# Antibody variants against an IS402-like domain protein

An arginine projects from a helix of the target, an insertion element IS402-like domain-containing protein from Bacilli, at a site it shares with a loop lysine and several aromatic residues. The binder is an antibody Fv. All structures and changes in binding described here come from computation, not measurement.

Target sequence: MQHFSHHYQSDISRQQFDLIRQDLEASRKRTHPKHIDPYDIFCAMLYVLKNGCTWRDLPADYPKWSTVYYYWMSWSKAPTPDKPALLTQVLKKLSLIDD

Starting design: VH: EVQLVQSGAEVKKPGSSVKVSCKASGYTDDYYAIHWVRQAPGQGLEWIGEIIVVNGTTNYNQKFKDRATLTVDKSTSTAYMELSSLRSEDTAVYYCARVDWFNALSEAFDIWGQGTLVTVSS VL: DIQMTQSPSSVSASVGDRVTITCKASQGVSNWLAWYQQKPGKSPKLLIYAASNLASGVPSRFSDSGSGTDFTLTISSLQPEDFATYFCQQDLRLPFTFGGGTKVEIK

A model of the two together, with the target as the first chain:
């Protein structure tokens, strides 16, 4: 498992993340690497969302921007017009956005 | 396994344009980028730019911004680099290359095309 | 842009020699540094990424030390297939930039 040293105001705790960890892990394709903790990816997304920065402005303490951007695109895609994207679902579950 | 196969060598006159192709195989989705790097004879490597395949977003080295155009045809998985207003200094081998987006530690190029020699001469 | 300065420009060495190549960045790049090997007429081949990680299939005689601005590629015991040109690259910021290269030649 790769280690990342991020400690930013936008980060959530690992305990809070554990509420949605299985939702994100269930979306992982078999060909995707298992050495990247989705916690670090999710915290990077929260950093971008809170700060309104570009993906390439992501601090070096996070996983590299293109890896984060890959999961952003994947988790932001609604599976059908009638179903919310995975990212929307998990943000609601963590009470980070309104229903 | 990902492979990048480029179009053949080109000879061009000053002031003209060249369009080099790079066919990507082995990808199962559009979530990747193709980078372009050139190498003048006996010289080092120079990054030209990148194109993100899924949405066509481009980033250019400012040196080339006014002359380089990167495109992709998703239906054929083929990226293109067009360089206009060619000068003799543009004589180089042009490479396409990719970054493994699943390597969270690095933006290094782990797979390269075979290179395309572009010669600009009067 | 981050300038990458490589030295020496060439080195003559014999099989079994220890070879060191240095790379200096004009600004700190943390561990965002890669090394490539290039043989005449061939594409570059990734050797090392993130300053210390061997790419797949690269022999353990290749290693890197350093972080920030000063990096060293070491070939602990030079083999016949190691005669090539070596480049460093920073991959922290666009535009990605490369060192000028170091040619390792047979003595």
């Amino acid at each position: 498992m790769q280690h990342f040293s991020h400690h930013y105001q936008s980060d959530i705790s690992r305990q809070q993340f554990d509420l949605i960890r299985q939702d994100l892990e269930a979306s992982r394709k078999r060909t995707h690497p298992k050495h990247i903790d989705p916690y670090d990816i999710f915290c990077a997304m929260l950093y971008v969302l809170k700060n309104g920065c570009t993906w390439r402005d992501l601090p070096a303490d996070y996983p590299k921007w293109s890896t984060v951007y890959y999961y952003w695109m994947s988790w932001s895609k609604a599976p059908t017009p009638d179903k919310p994207a995975l990212l929307t679902q998990v943000l609601k579950k963590l009470s980070l956005i309104d229903d | 396994e990902v492979q990048l196969v480029q179009s053949g060598a080109e000879v061009k006159k000053p002031g003209s344009s060249v369009k080099v192709s790079c066919k990507a195989s082995g990808y199962t989705d559009d979530y990747y980028a193709i980078h372009w790097v050139r190498q003048a004879p006996g010289q080092g490597l120079e990054w030209i730019g990148e194109i993100i395949v899924v949405n066509g977003t481009t980033n250019y080295n400012q040196k080339f911004k006014d002359r380089a155009t990167l495109t992709v045809d998703k239906s054929t998985s083929t990226a293109y680099m067009e360089l206009s207003s060619l000068r003799s200094e543009d004589t180089a081998v042009y490479y396409c290359a990719r970054v493994d987006w699943f390597n969270a530690l690095s933006e290094a190029f782990d797979i390269w095309g075979q290179g395309t020699l572009v010669t600009v001469s009067s | 842009d981050i300038q990458m300065t490589q030295s020496p420009s060439s080195v003559s060495a014999s099989v079994g020699d220890r070879v060191t190549i240095t790379c200096k960045a004009s600004q700190g790049v943390s561990n965002w540094l890669a090394w490539y090997q290039q043989k005449p007429g061939k594409s570059p081949k990734l050797l090392i990424y993130a300053a210390s990680n061997l790419a797949s299939g690269v022999p353990s005689r290749f290693s890197d030390s350093g972080s920030g601005t000063d990096f060293t590629l070491t070939i602990s015991s030079l083999q016949p297939e190691d005669f090539a040109t070596y480049f460093c690259q920073q991959d922290l910021r666009l535009p990605f930039t490369f060192g000028g290269g170091t040619k390792v030649e047979i003595k």

Binder residues carry the prefix H: (heavy chain) or L: (light chain), and target residues carry none. Numbering is sequential along each chain.

## CDR-H3 and CDR-H2 around Lys64 and Arg56

Should the binder carry aspartate in place of H:Glu107, as in trial 1, its affinity is predicted to fall. This CDR-H3 glutamate forms a salt bridge with Lys64 and hydrogen bonds to Trp65 and Ser66. The variant cannot be placed reliably, but aspartate, with the same charge and one less methylene, probably lacks the reach.

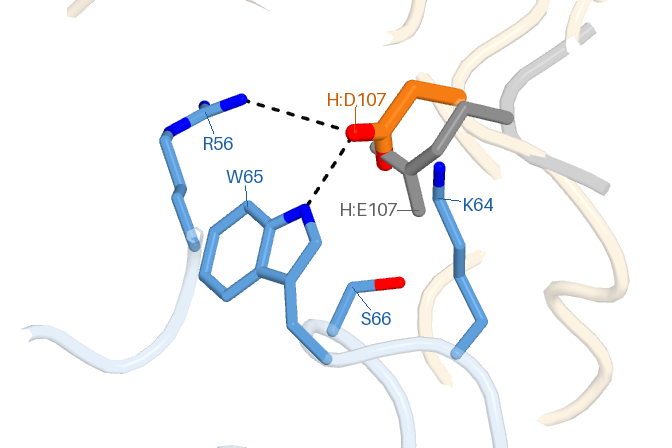
Aspartate in place of H:Glu107, with the old side chain gray, the new one orange, and target residues Arg56, Lys64, Trp65 and Ser66 blue. Only one of the repeated predictions is pictured each time, with dashes for its possible hydrogen bonds; the text goes by what most predictions agree on, which may be fewer bonds.

In trial 2, phenylalanine in place of H:Val54 with glutamate in place of H:Ala104 makes the binder superior to the start in predicted binding. The phenylalanine rests against Met73, where valine had no lasting contact. The glutamate retains alanine's contacts with Ile36 and Pro63, reaches Gln2 and hydrogen bonds to Thr67, although H:Leu105 loses its packing against Gln2 and Phe4. Either mutation could account for the gain, and both are carried forward.

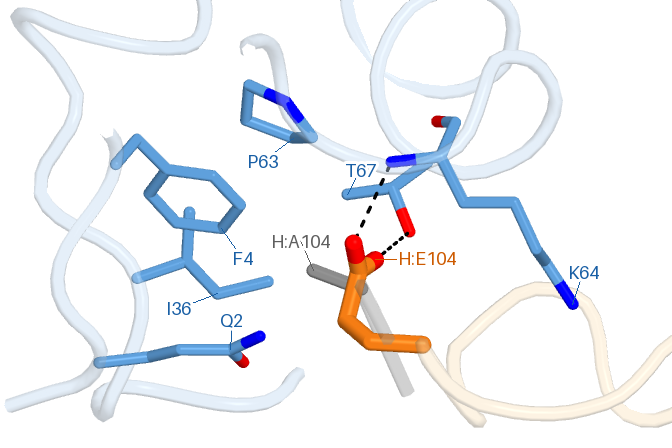
Glutamate in place of H:Ala104, with target Ile36, Pro63, Lys64 and Thr67.

Tyrosine in place of H:Asn55 with aspartate in place of H:Glu107 (trial 3) renders the binder far less potent in modelled binding. The asparagine hydrogen bonds to Tyr69, while the glutamate now pairs with both Arg56 and Lys64. The variant's geometry is uncertain. Trial 1 implicates the aspartate, but the tyrosine may contribute.

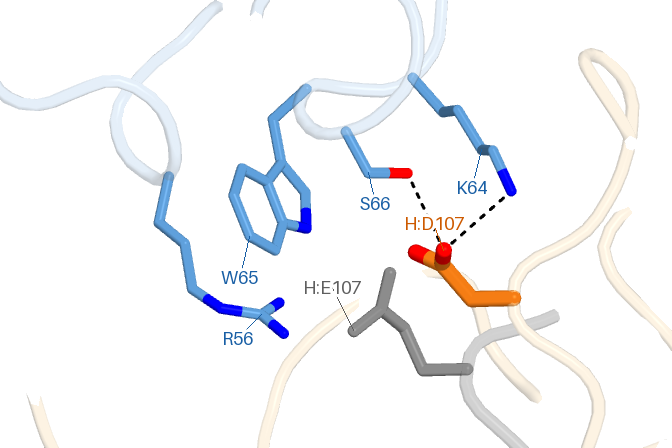
Aspartate in place of H:Glu107, with target Arg56, Lys64 and Trp65.

In trial 4, the form with isoleucine in place of H:Glu50 is predicted to perform far worse than the best design so far. No dependable complex emerges, plausibly because a hydrocarbon side chain cannot replace this CDR-H2 residue's salt bridge to Arg56.

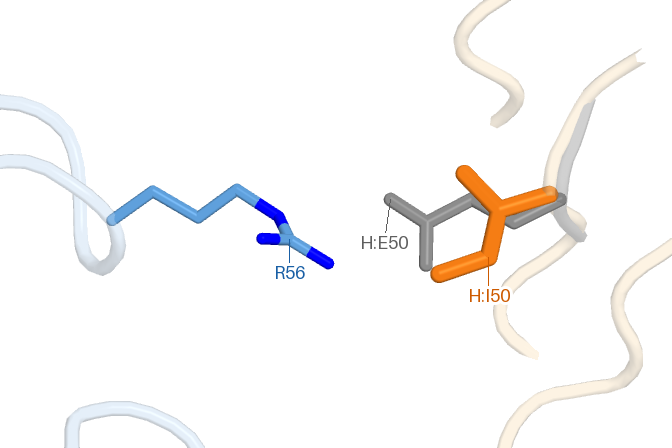
Isoleucine in place of H:Glu50, overlaid on the earlier pose with target Arg56.

## The helical face and its basic neighbours

Between the best design so far and the variant with leucine in place of H:Trp101 (trial 5), the better predicted binder is the variant. Tryptophan spans Trp65, Ser66, Tyr69, Tyr70 and Met73, whereas leucine covers only the first two. Meanwhile, H:Tyr31 gains hydrogen bonds to the backbone of Ser66 and Tyr70, and H:Asp29 loses contact with Tyr70. The smaller side chain may let H:Tyr31 settle against the helix. Leucine is retained.

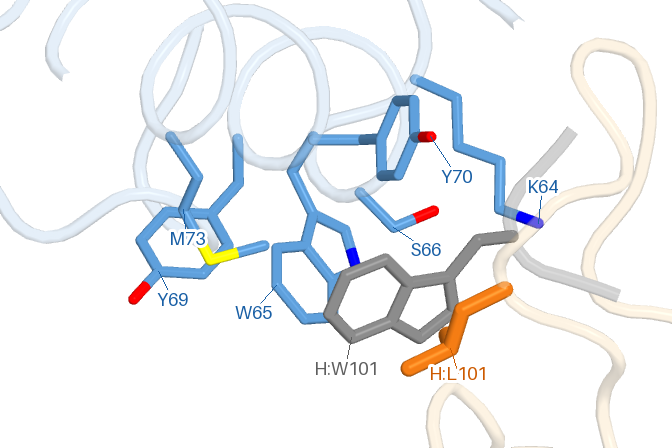
Leucine in place of H:Trp101, with target Trp65, Ser66, Tyr69 and Tyr70.

Should the binder carry tyrosine in place of H:Glu107 (trial 6), its computed affinity falls sharply. The glutamate pairs with Arg56 and lies against Lys64. A bulky, neutral ring probably suits these cations poorly, and the variant has no well-defined binding mode.

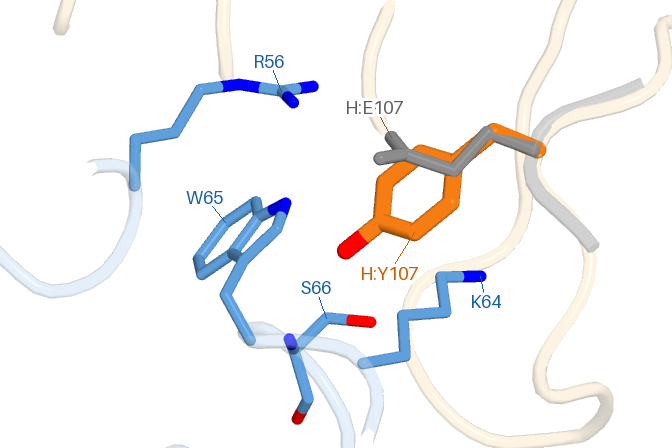
Tyrosine in place of H:Glu107, overlaid on the earlier pose with target Arg56 and Lys64.

In predicted binding, tyrosine in place of H:Glu50 (trial 7) makes the binder far inferior to the best design so far. The Arg56 salt bridge is forfeited and the placement becomes unreliable. Together with the isoleucine result, this suggests that the position needs a negative charge, which a hydroxyl cannot replace.

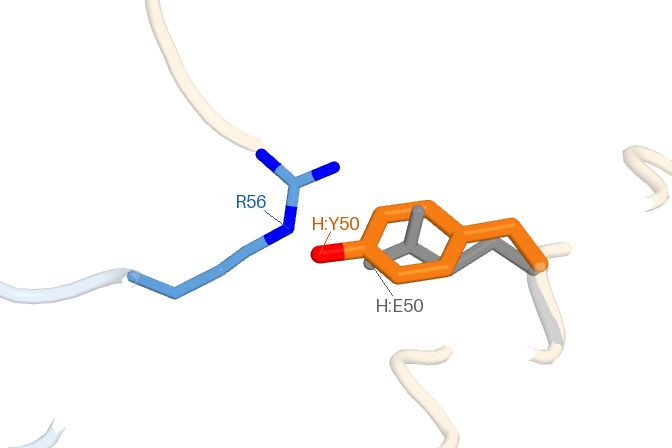
Tyrosine in place of H:Glu50, overlaid on the earlier pose with target Arg56.

Isoleucine in place of H:Tyr31 with tyrosine in place of H:Leu101 (trial 8) is expected to render the binder much less potent. H:Tyr31, in CDR-H1, lies along Ser66, Tyr69, Tyr70 and Met73, and isoleucine cannot reproduce its hydrogen bonds to the target backbone. Tyrosine at H:101 also restores bulk beside Trp65 and Ser66. The complex is poorly defined, and the two effects cannot be separated.

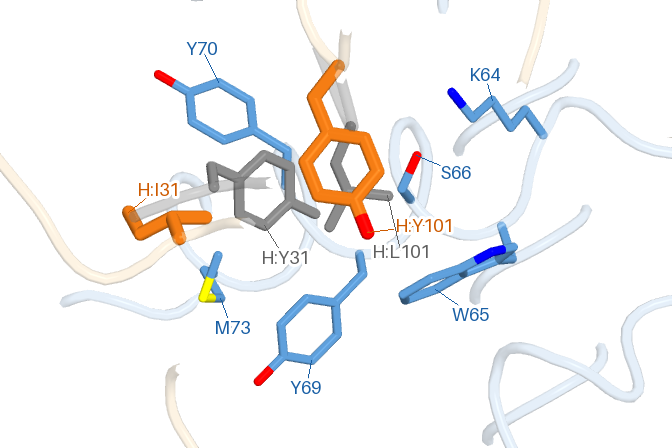
Isoleucine in place of H:Tyr31 and tyrosine in place of H:Leu101, overlaid on the earlier pose with target Ser66, Tyr70 and Met73.

## CDR-H3 between the target's loops and helix

The trial 9 form, with serine in place of H:Glu104 and glutamate in place of H:Ser106, is computed to perform far worse than the best design so far. H:Glu104 now touches Ile36 and hydrogen bonds to the His35 backbone, while the H:Ser106 backbone bonds to Lys64. Moving the acid may disturb both attachments, though no trustworthy structure shows which mutation matters.

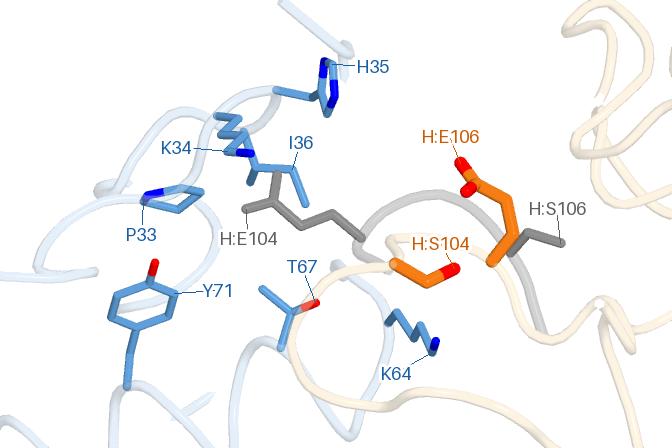
Serine in place of H:Glu104 and glutamate in place of H:Ser106, overlaid on the earlier pose with target His35, Ile36 and Lys64.

Between the best design so far and the variant with glutamate in place of H:Phe102 (trial 10), the better predicted binder is the former. Phenylalanine leans against Tyr70, whereas glutamate finds no stable partner, suggesting that the lost ring packing matters.

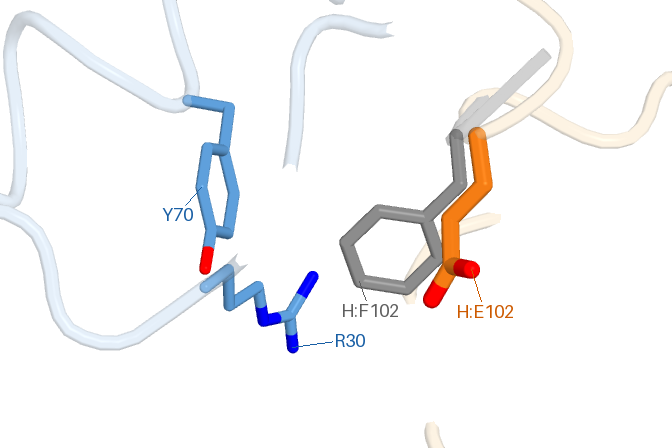
Glutamate in place of H:Phe102, with target Arg30 and Tyr70.

Should the binder carry threonine in place of H:Leu101 and aspartate in place of H:Glu107 (trial 11), its predicted affinity drops steeply. Both side chains shorten, which could weaken the packing against Trp65 and Ser66 and the salt bridge to Arg56. The resulting arrangement is uncertain, and threonine's own effect is not isolated.

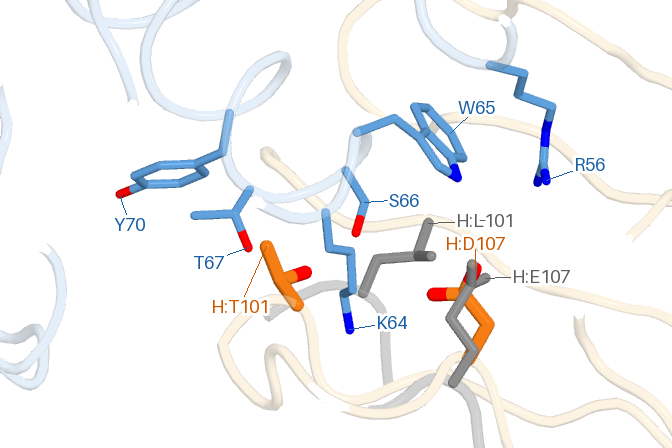
Threonine in place of H:Leu101 and aspartate in place of H:Glu107, with target Arg56, Lys64, Trp65 and Ser66.

## The light chain and adjoining CDR-H3

In modelled binding, arginine in place of L:Phe96 (trial 12) makes the binder greatly inferior to the best design so far. This CDR-L3 phenylalanine only grazes Arg56. Arginine brings a second positive charge close to it, and the salt bridge from H:Glu107 to Arg56 disappears, so repulsion is a likely cause.

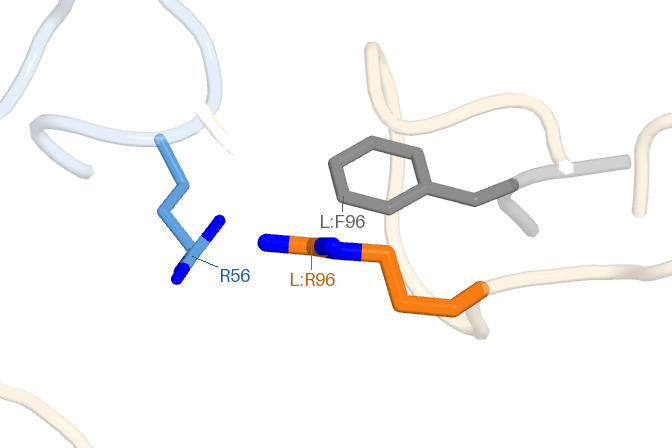
Arginine in place of L:Phe96, with target Arg56.

Tyrosine in place of H:Leu105 (trial 13) leaves the binder about equally potent in predicted binding. Leucine merely brushes Gln2. In the variant, both the tyrosine and H:Glu104 hydrogen bond to His35, but the H:Asp100 backbone loses its bond to Lys64. These changes may cancel, and leucine stays.

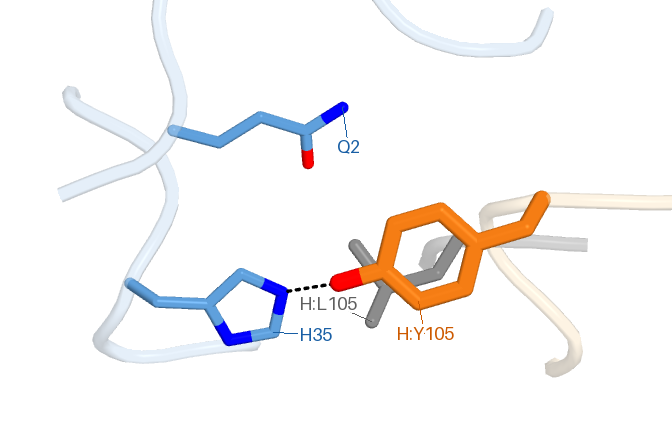
Tyrosine in place of H:Leu105, with target Gln2 and His35.

The form with tyrosine in place of L:Trp32 (trial 14) is predicted to perform better than the best design so far. Either ring in CDR-L1 lies against Lys64. With tyrosine, the lysine regains its salt bridge to H:Glu107 and gives up bonds to the H:Asp100 and H:Ser106 backbones. The smaller ring may let it turn toward the acid. This mutation is kept.

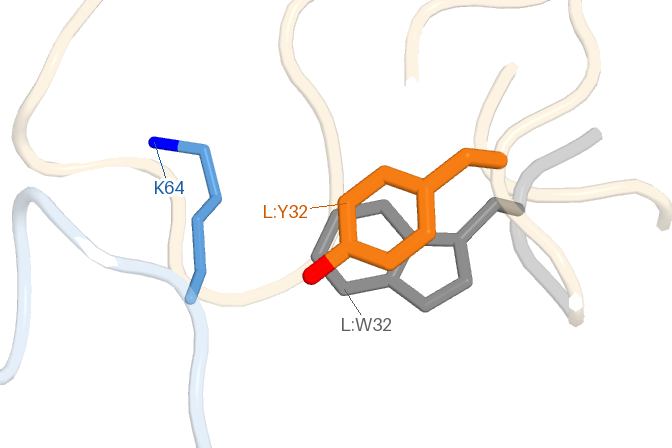
Tyrosine in place of L:Trp32, with target Lys64.

Of the variant with glutamine in place of H:Phe102 (trial 15) and the best design so far, the latter is the better computed binder. Phenylalanine now contacts both His32 and Tyr70. Glutamine holds neither, and the salt bridge from H:Glu107 to Lys64 is lost. Since neutral and acidic replacements both fall short, the missing ring explains the results better than charge does.

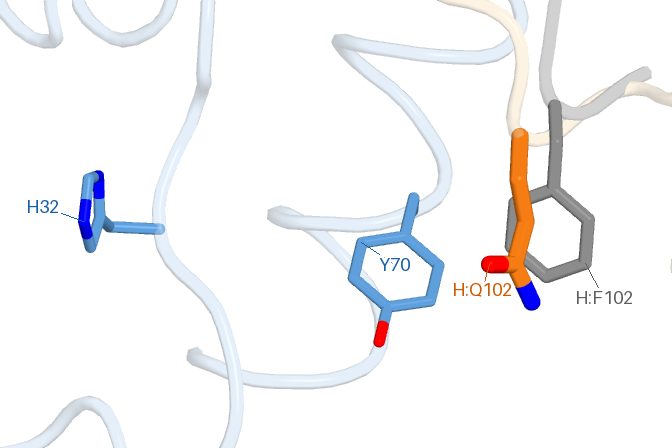
Glutamine in place of H:Phe102, with target His32 and Tyr70.

## The CDR-H2 edge

Should the binder carry tryptophan in place of H:Asn55 (trial 16), its affinity is expected to fall. Asparagine by now only skims Tyr69, whereas tryptophan covers Tyr69, Tyr70, Met73 and Ser74. However, H:Phe54 loses Tyr69 and Met73, and H:Tyr31 also loses Met73. The large ring apparently displaces more useful packing than it supplies.

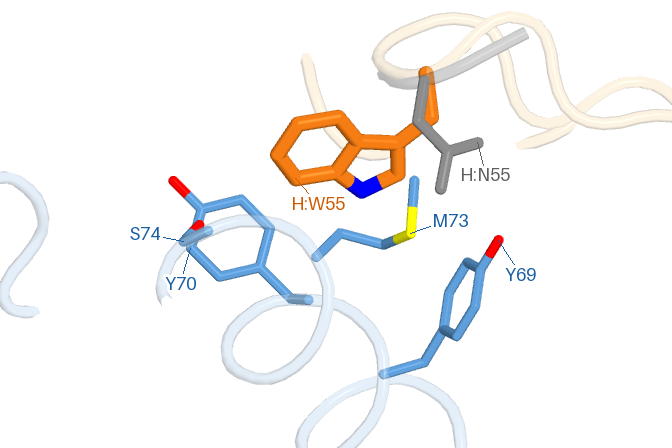
Tryptophan in place of H:Asn55, with the earlier binder overlaid on the new pose beside target Tyr69, Tyr70, Met73 and Ser74.

In predicted binding, tyrosine in place of H:Asn59 (trial 17) puts the binder roughly on par with the best design so far. A marginal contact with Arg56 becomes ring packing, and the contacts do not explain why this brings no benefit. Asparagine stays.

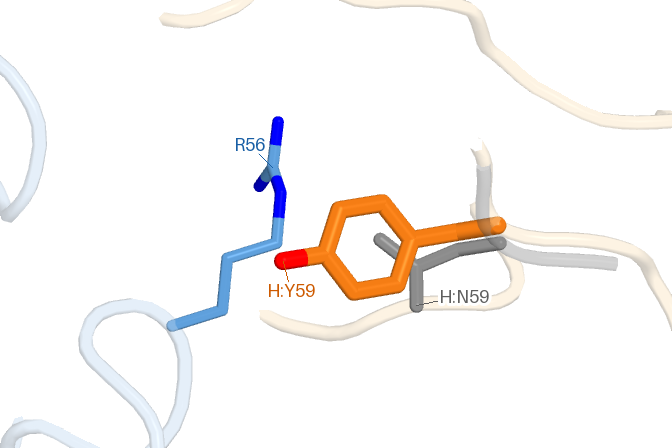
Tyrosine in place of H:Asn59, with target Arg56.

## The whole interface

The best design overall comes from trial 14 and differs from the start by H:Phe54, H:Leu101, H:Glu104 and L:Tyr32. It is predicted to bind far better than the start, and its modelled interface is of moderate confidence.

Final design: VH: EVQLVQSGAEVKKPGSSVKVSCKASGYTDDYYAIHWVRQAPGQGLEWIGEIIVFNGTTNYNQKFKDRATLTVDKSTSTAYMELSSLRSEDTAVYYCARVDLFNELSEAFDIWGQGTLVTVSS VL: DIQMTQSPSSVSASVGDRVTITCKASQGVSNYLAWYQQKPGKSPKLLIYAASNLASGVPSRFSDSGSGTDFTLTISSLQPEDFATYFCQQDLRLPFTFGGGTKVEIK

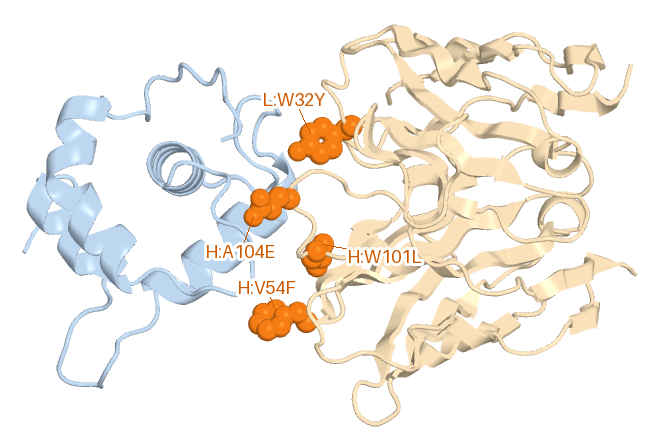
The final complex, with the target pale blue, the binder pale orange and side chains that differ from the start as orange spheres.

The predictions favor glutamates at H:50 and H:107 to meet Arg56 and Lys64, with tyrosine at L:32 flanking the lysine. Along the helix from Trp65 to Met73, they favor leucine over tryptophan at H:101 and a phenyl ring at H:102. H:Tyr31 and H:Phe54 on that helix, and H:Glu104 beside Ile36, complete the preferred set, though each is tested only in a paired mutation. The changes to avoid are neutralizing H:Glu50, shortening or neutralizing H:Glu107, placing a positive charge beside Arg56, putting a flexible polar side chain at H:102, and adding bulk at H:55 that competes with its neighbours for the helix.